The target is vitellogenin from the mussel Dreissena polymorpha; the sequence shown may be one domain of it.

Target sequence: MWQEDPNKVFTVRGKSVQNVKISSDSKECSIAAICVLPDRQVLVADNNNENIKLLDQQYQVVSHWNATTWPWAMCQISASEVAVTLENGYIHEVQFIKVNNRQLVTVKNLKLRHTCNGIACHEGDLYITADTALFKYTLNGKQVSKMYEDTSDSYTGLCKNDIILISSG

Starting nanobody, with residues numbered sequentially along the chain: QVQLQESGGGLVQPGGSLRLSCAASGTILKFRIMGWYRQAPGKERELVASINNGHSAYYAESVEGRFTISRDNVKNTLYLQMNSLKPEDTAMYYCRDINYRSWGQGTQVTVSS

Predicted starting complex, target first:
Amino acid sequence: MWQEDPNKVFTVRGKSVQNVKISSDSKECSIAAICVLPDRQVLVADNNNENIKLLDQQYQVVSHWNATTWPWAMCQISASEVAVTLENGYIHEVQFIKVNNRQLVTVKNLKLRHTCNGIACHEGDLYITADTALFKYTLNGKQVSKMYEDTSDSYTGLCKNDIILISSG
Amino acid sequence: QVQLQESGGGLVQPGGSLRLSCAASGTILKFRIMGWYRQAPGKERELVASINNGHSAYYAESVEGRFTISRDNVKNTLYLQMNSLKPEDTAMYYCRDINYRSWGQGTQVTVSS
């Protein structure tokens, strides 16, 4: 009788480490998010130094953008545009930035009336998590709905660690 | 189950110092954006200071230069060092993850001659 090998393990192939520190960084880098663009450039959110770094296809830092506070999560809006959550307990913002000629350019900024942990973009809408709540916004910043809220007083960690997976069906 | 216990408040004269502590269980503070908040009589709660998971800190304008937020990862404890205290710093002080909805009992700080 044949049986599958119960000990087969899939492993990560390859490992590399890249130092993304730039001369203007005054603190240890603390990377909160990474976004790989279709052209294989990479955006890296450095929470501690309050910036976004643009890496080329050889993972060299070629540009950066200074945020108003701590960047937290990113999602891709288009081939060259991302949205970044900025959050410190007082500031609650979503910043849109675009890559143009290996430079980071601001597009627009949304100010929210709630905390913003995670973010995803699906079919032209933004989905933003705030602890146990999920909010839907248009790309122009209009709140469409509060789609979910768990009012239980619990630190489950689910919303803090969740990647928003939205299926349109 | 997460529990946060504030302590270290008391009565102090203007210009004095206090160090507030926030002992945590059921969560690991170094993975959280933690904040100290205060509520003076008749006022809304306000964020006084916050600290990210990489040691960067934010301070309200009214306390910058006088207060220092810090975290001891070994003791899983959050601190607020308060120097050059003023009567307007009189409030109930609370520690919290910035995403929390509920509040603990807090610790009272009273600054008066």

Every structure and every outcome described here was computed, and nothing was measured in a laboratory.

## Trial 1: S50F

The first substitution replaced S50, in CDR2 of the nanobody. In the starting design this small side chain rested against the target's W70 and hydrogen-bonded to the backbone of the target's N88.

The calculation strongly disfavored the change: S50F ranked far lower than the starting design, which stayed the best design so far. F50 could not be placed with confidence, so its new contacts cannot be read. A likely reason is that phenylalanine is much bulkier than serine and cannot form the hydrogen bond.

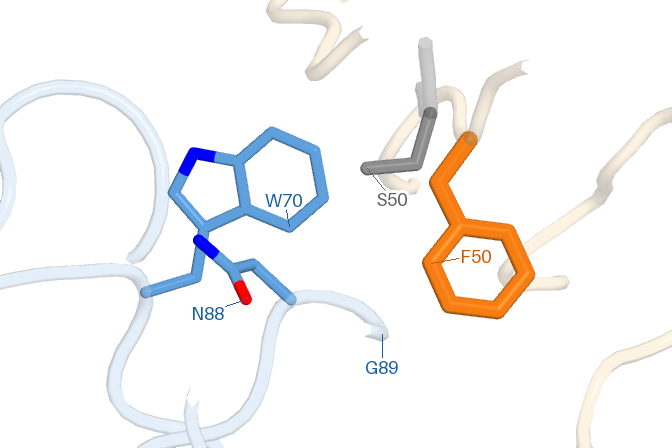
S50F, with the old side chain in gray, the new one in orange and target residues W70, N88 and G89 in blue. In every panel, a dashed line is a polar contact in that particular model; only those that persist from model to model count as bonds in the text.

## Trial 2: N52S/R101Y

Two substitutions were made together. N52, in CDR2, hydrogen-bonded to the target's N47 and packed against N47 and W70. R101, in CDR3, formed a salt bridge with the target's E149.

The pair ranked far lower, and neither substitution was kept. S52 still packed against W70 but no longer reached N47, while Y101 made only faint contact with the target's T132 and S152. Losing the charge pairing with E149 may have hurt, since tyrosine carries no positive charge, but the trial cannot separate the two substitutions.

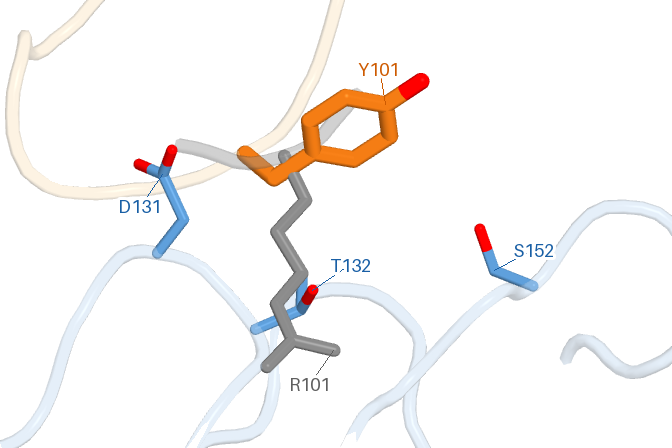
R101Y, with the old binder laid onto the new pose and target residues D131, T132 and S152 drawn.

## Trial 3: S50Y/Y100H

This trial returned to S50, with its contacts to the target's W70 and N88, and also changed Y100 in CDR3, which had no steady contact with the target.

Again the design ranked far lower, and the starting design remained the best design so far. Neither Y50 nor H100 settled into a reliable position. Tyrosine, unlike phenylalanine, can hydrogen-bond, so size is the more likely problem at position 50, although Y100H came along with it.

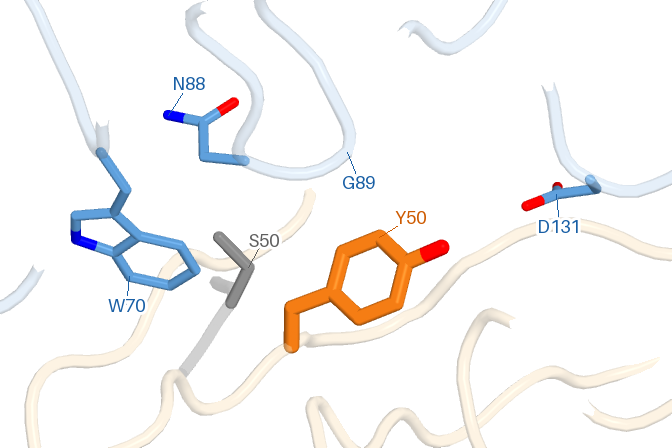
S50Y, with target residues W70, N88, G89 and D131 drawn.

## Trial 4: R32K/G54N

R32, in CDR1, had no steady target contact. G54, in CDR2, has no side chain; its backbone hydrogen-bonded to the target's N48.

The combination ranked higher, so both substitutions were carried forward. K32 now lay against the target's W72, and N54 hydrogen-bonded to S30. Nearby, the binder's I33 also reached E87 and N88, while N53 lost its packing on W72. Asparagine brings a polar side chain where glycine had none, which probably suits this polar stretch of the target, but the credit cannot be divided between the two changes.

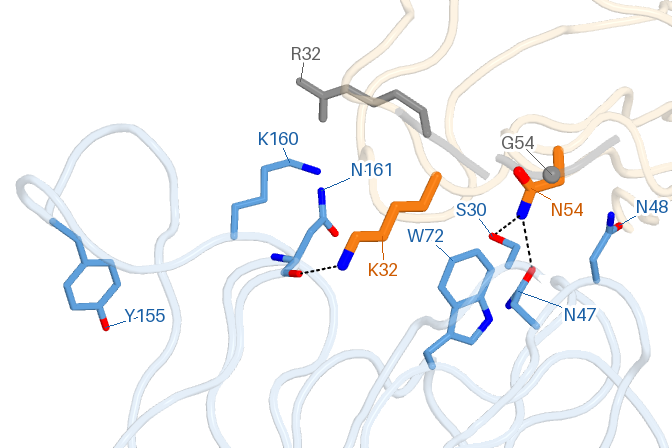
G54N and R32K, with target residues S30, N47, N48, W72, Y155, K160 and N161 drawn.

## Trial 5: N99F

In the best design so far, N99 of CDR3 hydrogen-bonded to the target's T115 and N117 and packed against D131 and N161. The substitution put a large aromatic ring in its place.

The ranking came out about level, so N99 was retained. F99 packed against the target's E87, T115 and N117. The likely explanation is a trade, with the ring's broader packing making up for the hydrogen bonds it cannot form.

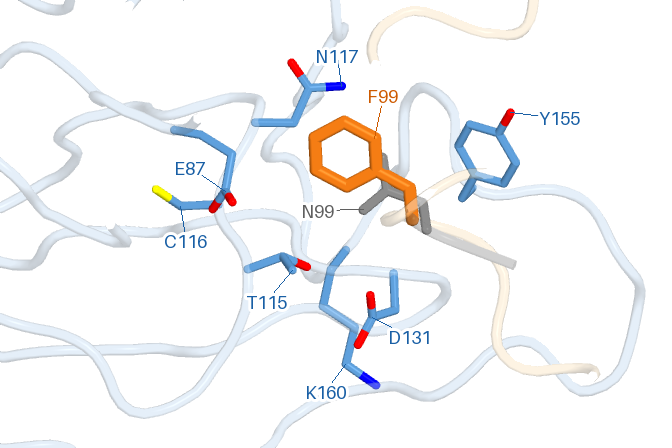
N99F, with target residues E87, T115, C116, N117, D131, Y155 and K160 drawn.

## Trial 6: L29A

L29 sits in CDR1 and had no steady contact with the target. Alanine shortens it to a single methyl group.

The result was essentially unchanged, and L29 stayed. A29 did not touch the target steadily either, which fits a position that takes little direct part in the predicted interface.

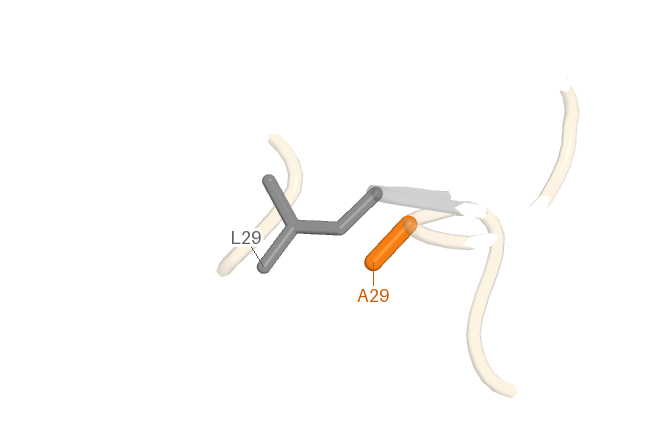
L29A, with no target residue close enough to be drawn.

## Trial 7: Y58R

Y58, in CDR2, packed against the target's W70, N88 and Y90. The substitution exchanged its aromatic ring for a long, positively charged side chain.

The calculation favored Y58R, which ranked higher and joined R32K and G54N in the best design so far. R58 kept all three packing contacts and added a salt bridge with the target's E50. The backbones of the binder's L47, V48 and A60 also gained hydrogen bonds to Y90, while I98 lost its contact with G89. The opposite charges of arginine and glutamate offer a plausible reason for the gain.

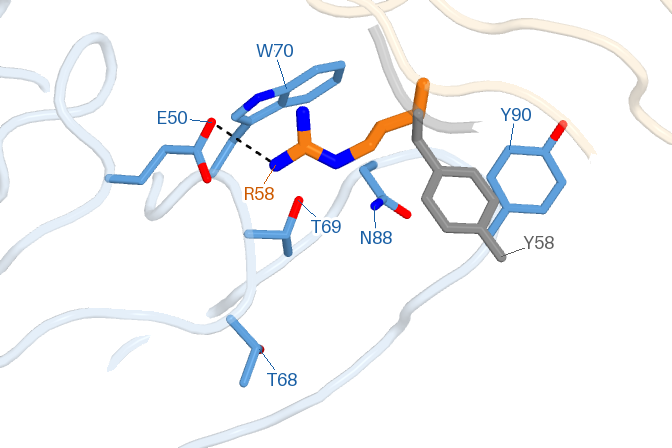
Y58R, with target residues E50, T68, T69, W70, N88 and Y90 drawn.

## Trial 8: N99F

The substitution from trial 5 was tried again, now with R58 present. N99 was still hydrogen-bonded to the target's T115 and N117.

Once more there was no real difference in rank, and N99 was kept. F99 packed against E87, T115, C116 and N117, and the binder's K32 gained a hydrogen bond to N117. As before, packing appears to have stood in for polar contact.

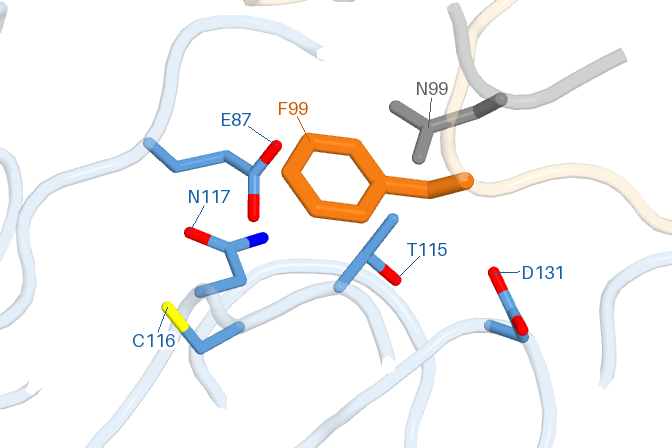
N99F in the later design, with target residues E87, T115, C116, N117 and D131 drawn.

## Trial 9: I98T/N99Y

Two neighbors in CDR3 changed together. I98 packed against the target's E87 and T115, and N99 held its hydrogen bonds to T115 and N117.

This double substitution ranked far lower and was dropped. T98 only grazed the target's D131, and Y99 touched N117, D131 and T132 lightly. New hydrogen bonds from the binder's S56 and R58 did not rescue the ranking. Threonine is smaller and less greasy than isoleucine, which may have weakened the packing, but the share due to each substitution is unknown.

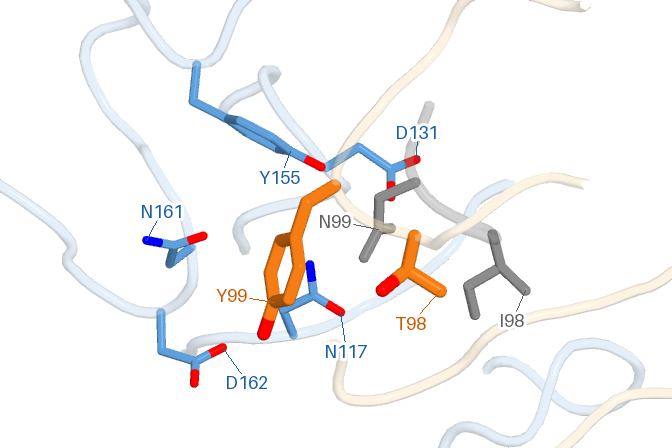
N99Y and I98T, with the old binder laid onto the new pose and target residues N117, D131, Y155, N161 and D162 drawn.

## Trial 10: N99S

Here N99 changed alone, from asparagine to the shorter serine. The contacts at stake were the hydrogen bonds to the target's T115 and N117.

N99S was strongly disfavored, ranking far below the best design so far. S99 made only slight contact with T115, N117 and D131, and no hydrogen bond remained. Serine is probably too small to replace either asparagine's polar reach or phenylalanine's packing.

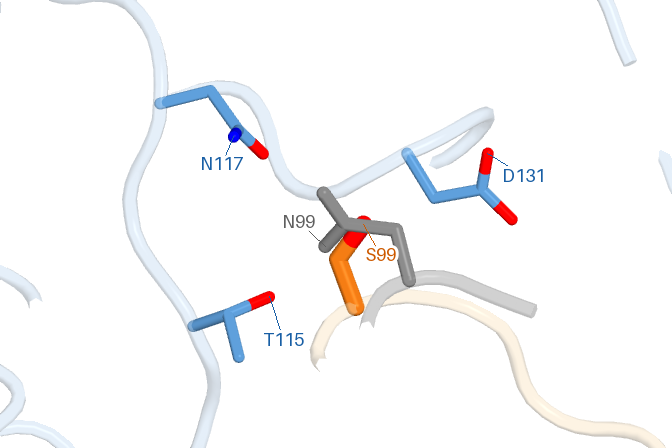
N99S, with target residues T115, N117 and D131 drawn.

## Trial 11: I51L

I51, in CDR2, made only light contact with the target's W70. Leucine has the same number of atoms, but its side chain branches at a different point.

The design ranked far lower, and I51 was restored. L51 touched W70 just as lightly, while the binder's N53 and S56 even gained contacts. The contacts do not explain the size of this drop.

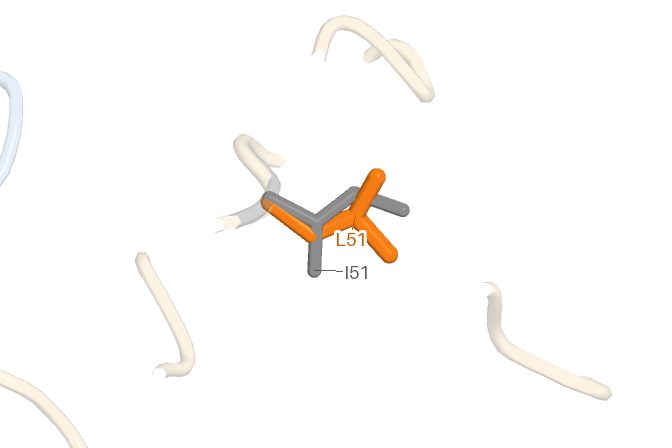
I51L, with the old binder laid onto the new pose and no target residue close enough to be drawn.

## Trial 12: I33F/N54H

I33, in CDR1, packed against the target's W70, W72, E87 and N88. N54, gained in trial 4, hydrogen-bonded to S30 and N47.

Together the substitutions ranked far lower, and neither was adopted. F33 kept all of I33's contacts. H54 exchanged its predecessor's hydrogen bonds for one to E28 and packed against N48. Elsewhere, the binder's K32 lost W72 and I98 lost E87. The larger ring at position 33 may have disturbed these neighbors, but N54H could equally be responsible.

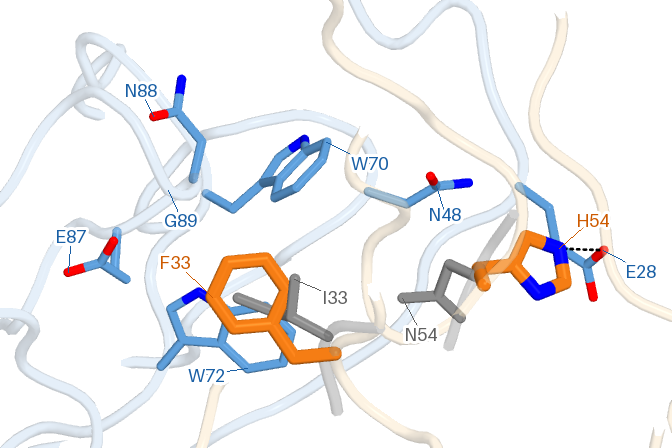
I33F and N54H, with the old binder laid onto the new pose and target residues E28, N48, W70, W72, E87, N88 and G89 drawn.

## Trial 13: N53V/R58F

N53, in CDR2, brushed against the target's W72. R58 held the salt bridge with E50 and packed against W70, N88 and Y90.

The pair ranked lower, by a plain rather than a large margin, and the best design so far was unchanged. V53 had no steady contact. F58 kept the packing but lost the salt bridge, and the backbone hydrogen bonds from the binder's L47 and V48 to Y90 disappeared. The missing charge at position 58 is a reasonable suspect, though N53V was not tested separately.

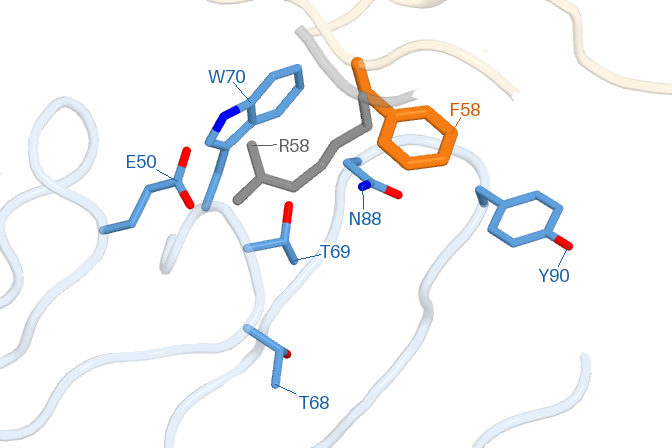
R58F, with target residues E50, T68, T69, W70, N88 and Y90 drawn.

## Trial 14: I51T/N52P

I51 touched the target's W70 lightly. N52 hydrogen-bonded to N47 and packed against W70 and W72.

This combination ranked far lower and was set aside. T51 kept the light touch, and P52 kept both tryptophans but not the hydrogen bond to N47. Proline's side chain cannot form such a bond, which may account for part of the loss; the trial does not isolate it from I51T.

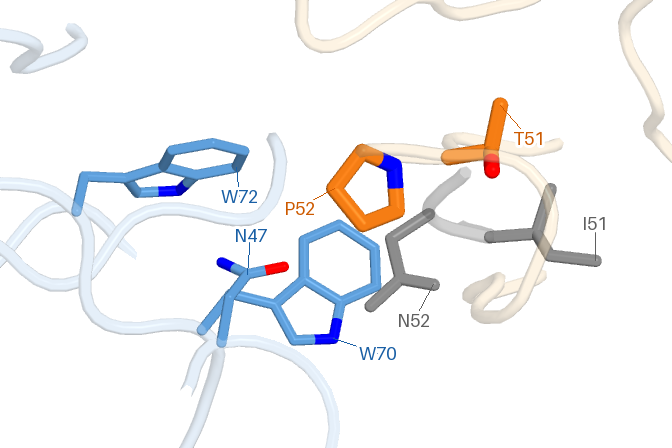
N52P and I51T, with target residues N47, W70 and W72 drawn.

## Trial 15: S56N/R101S

S56, in CDR2, packed against the target's W70. R101, in CDR3, had a salt bridge with E149 and a hydrogen bond to T132.

The calculation favored the pair, which ranked higher, and both substitutions were carried forward. N56 stayed against W70 and hydrogen-bonded to K27 and N48. S101 gave up the salt bridge but hydrogen-bonded to D131 through both its backbone and its side chain. Asparagine's longer polar side chain may help at position 56, but neither change was tested alone.

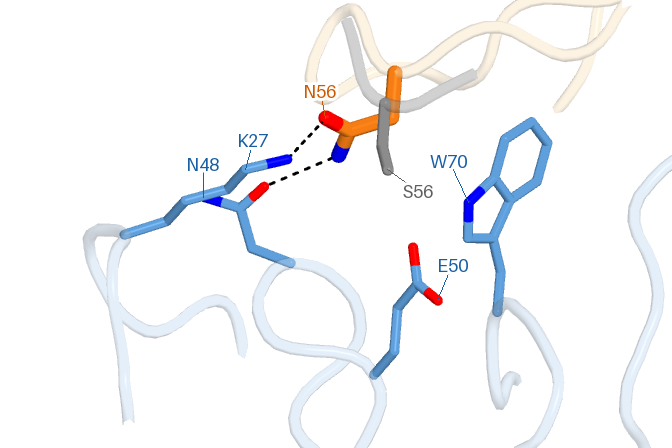
S56N, with target residues K27, N48, E50 and W70 drawn.

## Trial 16: S50G

Position 50 was revisited, this time by removing the side chain. S50 was still hydrogen-bonded to the backbone of the target's N88.

S50G ranked far lower, and S50 stayed. The model gave no dependable placement for G50. Glycine has no side chain with which to make that hydrogen bond, which probably matters here.

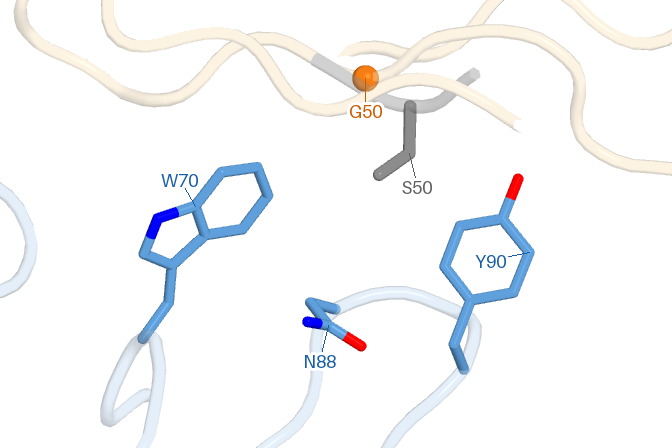
S50G, with target residues W70, N88 and Y90 drawn.

## Trial 17: N52D/I98S

N52 hydrogen-bonded to the target's N47 and packed against W70 and W72. I98 packed against E87.

The double substitution ranked far lower, leaving the best design so far in place. Neither D52 nor S98 was confidently positioned. Serine offers much less greasy surface than isoleucine, a possible cause, but N52D added a negative charge at the same time.

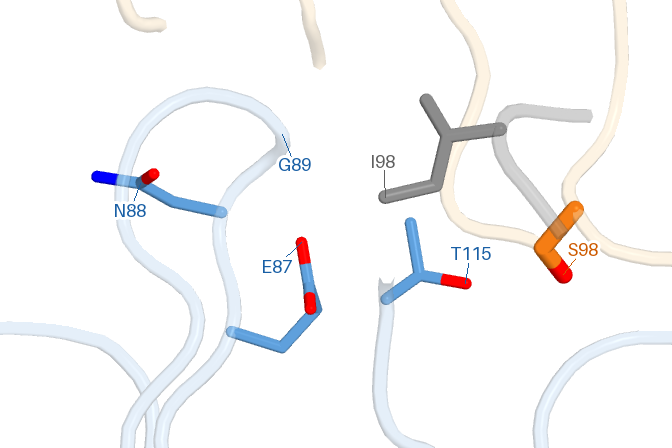
I98S, with the variant laid onto the earlier design's pose and target residues E87, N88, G89 and T115 drawn.

## Trial 18: I51R

I51 still touched the target's W70 only lightly. Arginine is longer and positively charged.

I51R ranked far lower and was not kept. R51 made the same light contact, while the binder's K32 lost W72 and N54 lost N47. These losses may contribute, but the contacts do not clearly explain so large a fall.

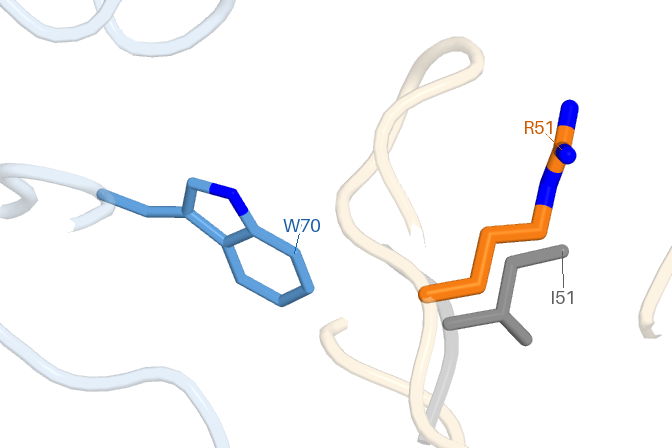
I51R, with target residue W70 drawn.

## What this target wants from a binder

The overall best was the design from trial 15, carrying R32K, G54N, S56N, Y58R and R101S. It ranked far higher than the starting design.

Final nanobody sequence: QVQLQESGGGLVQPGGSLRLSCAASGTILKFKIMGWYRQAPGKERELVASINNNHNARYAESVEGRFTISRDNVKNTLYLQMNSLKPEDTAMYYCRDINYSSWGQGTQVTVSS

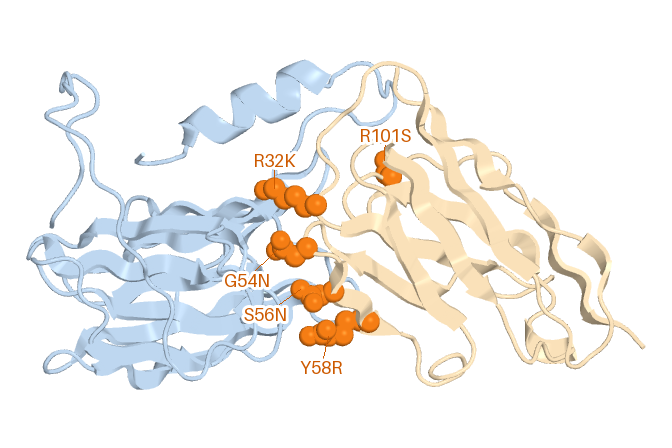
The whole final complex, with the target in pale blue, the binder in pale orange and the side chains that differ from the start as orange spheres.

The predictions favor a CDR2 that combines polar side chains with packing on the target's W70 and W72. Position 50 calls for a small side chain that can hydrogen-bond: phenylalanine, tyrosine and glycine all ranked far lower, though tyrosine was tested alongside another change. At position 52, asparagine reaches N47 while packing on both tryptophans; serine, proline and aspartate all appeared in poorly ranked pairs. Asparagine also looks suitable at 54 and 56, though each arrived with a partner.

Position 58 gives the clearest gain. Arginine, tested alone, keeps the packing on W70, N88 and Y90 and pairs with the negative charge of E50.

In CDR3, position 99 favors either asparagine's hydrogen bonds or phenylalanine's packing, but not the short serine. A greasy isoleucine at 98 seems preferable to threonine or serine, although both were tested only in pairs. Serine at 101 is compatible with the best design, with its own contribution unresolved.

Isoleucine at 51 is best left alone. Leucine and arginine each ranked far lower by themselves, for reasons the contacts do not show. It is a useful reminder that a residue with little target contact can still matter to the prediction, while another, such as L29, may tolerate change.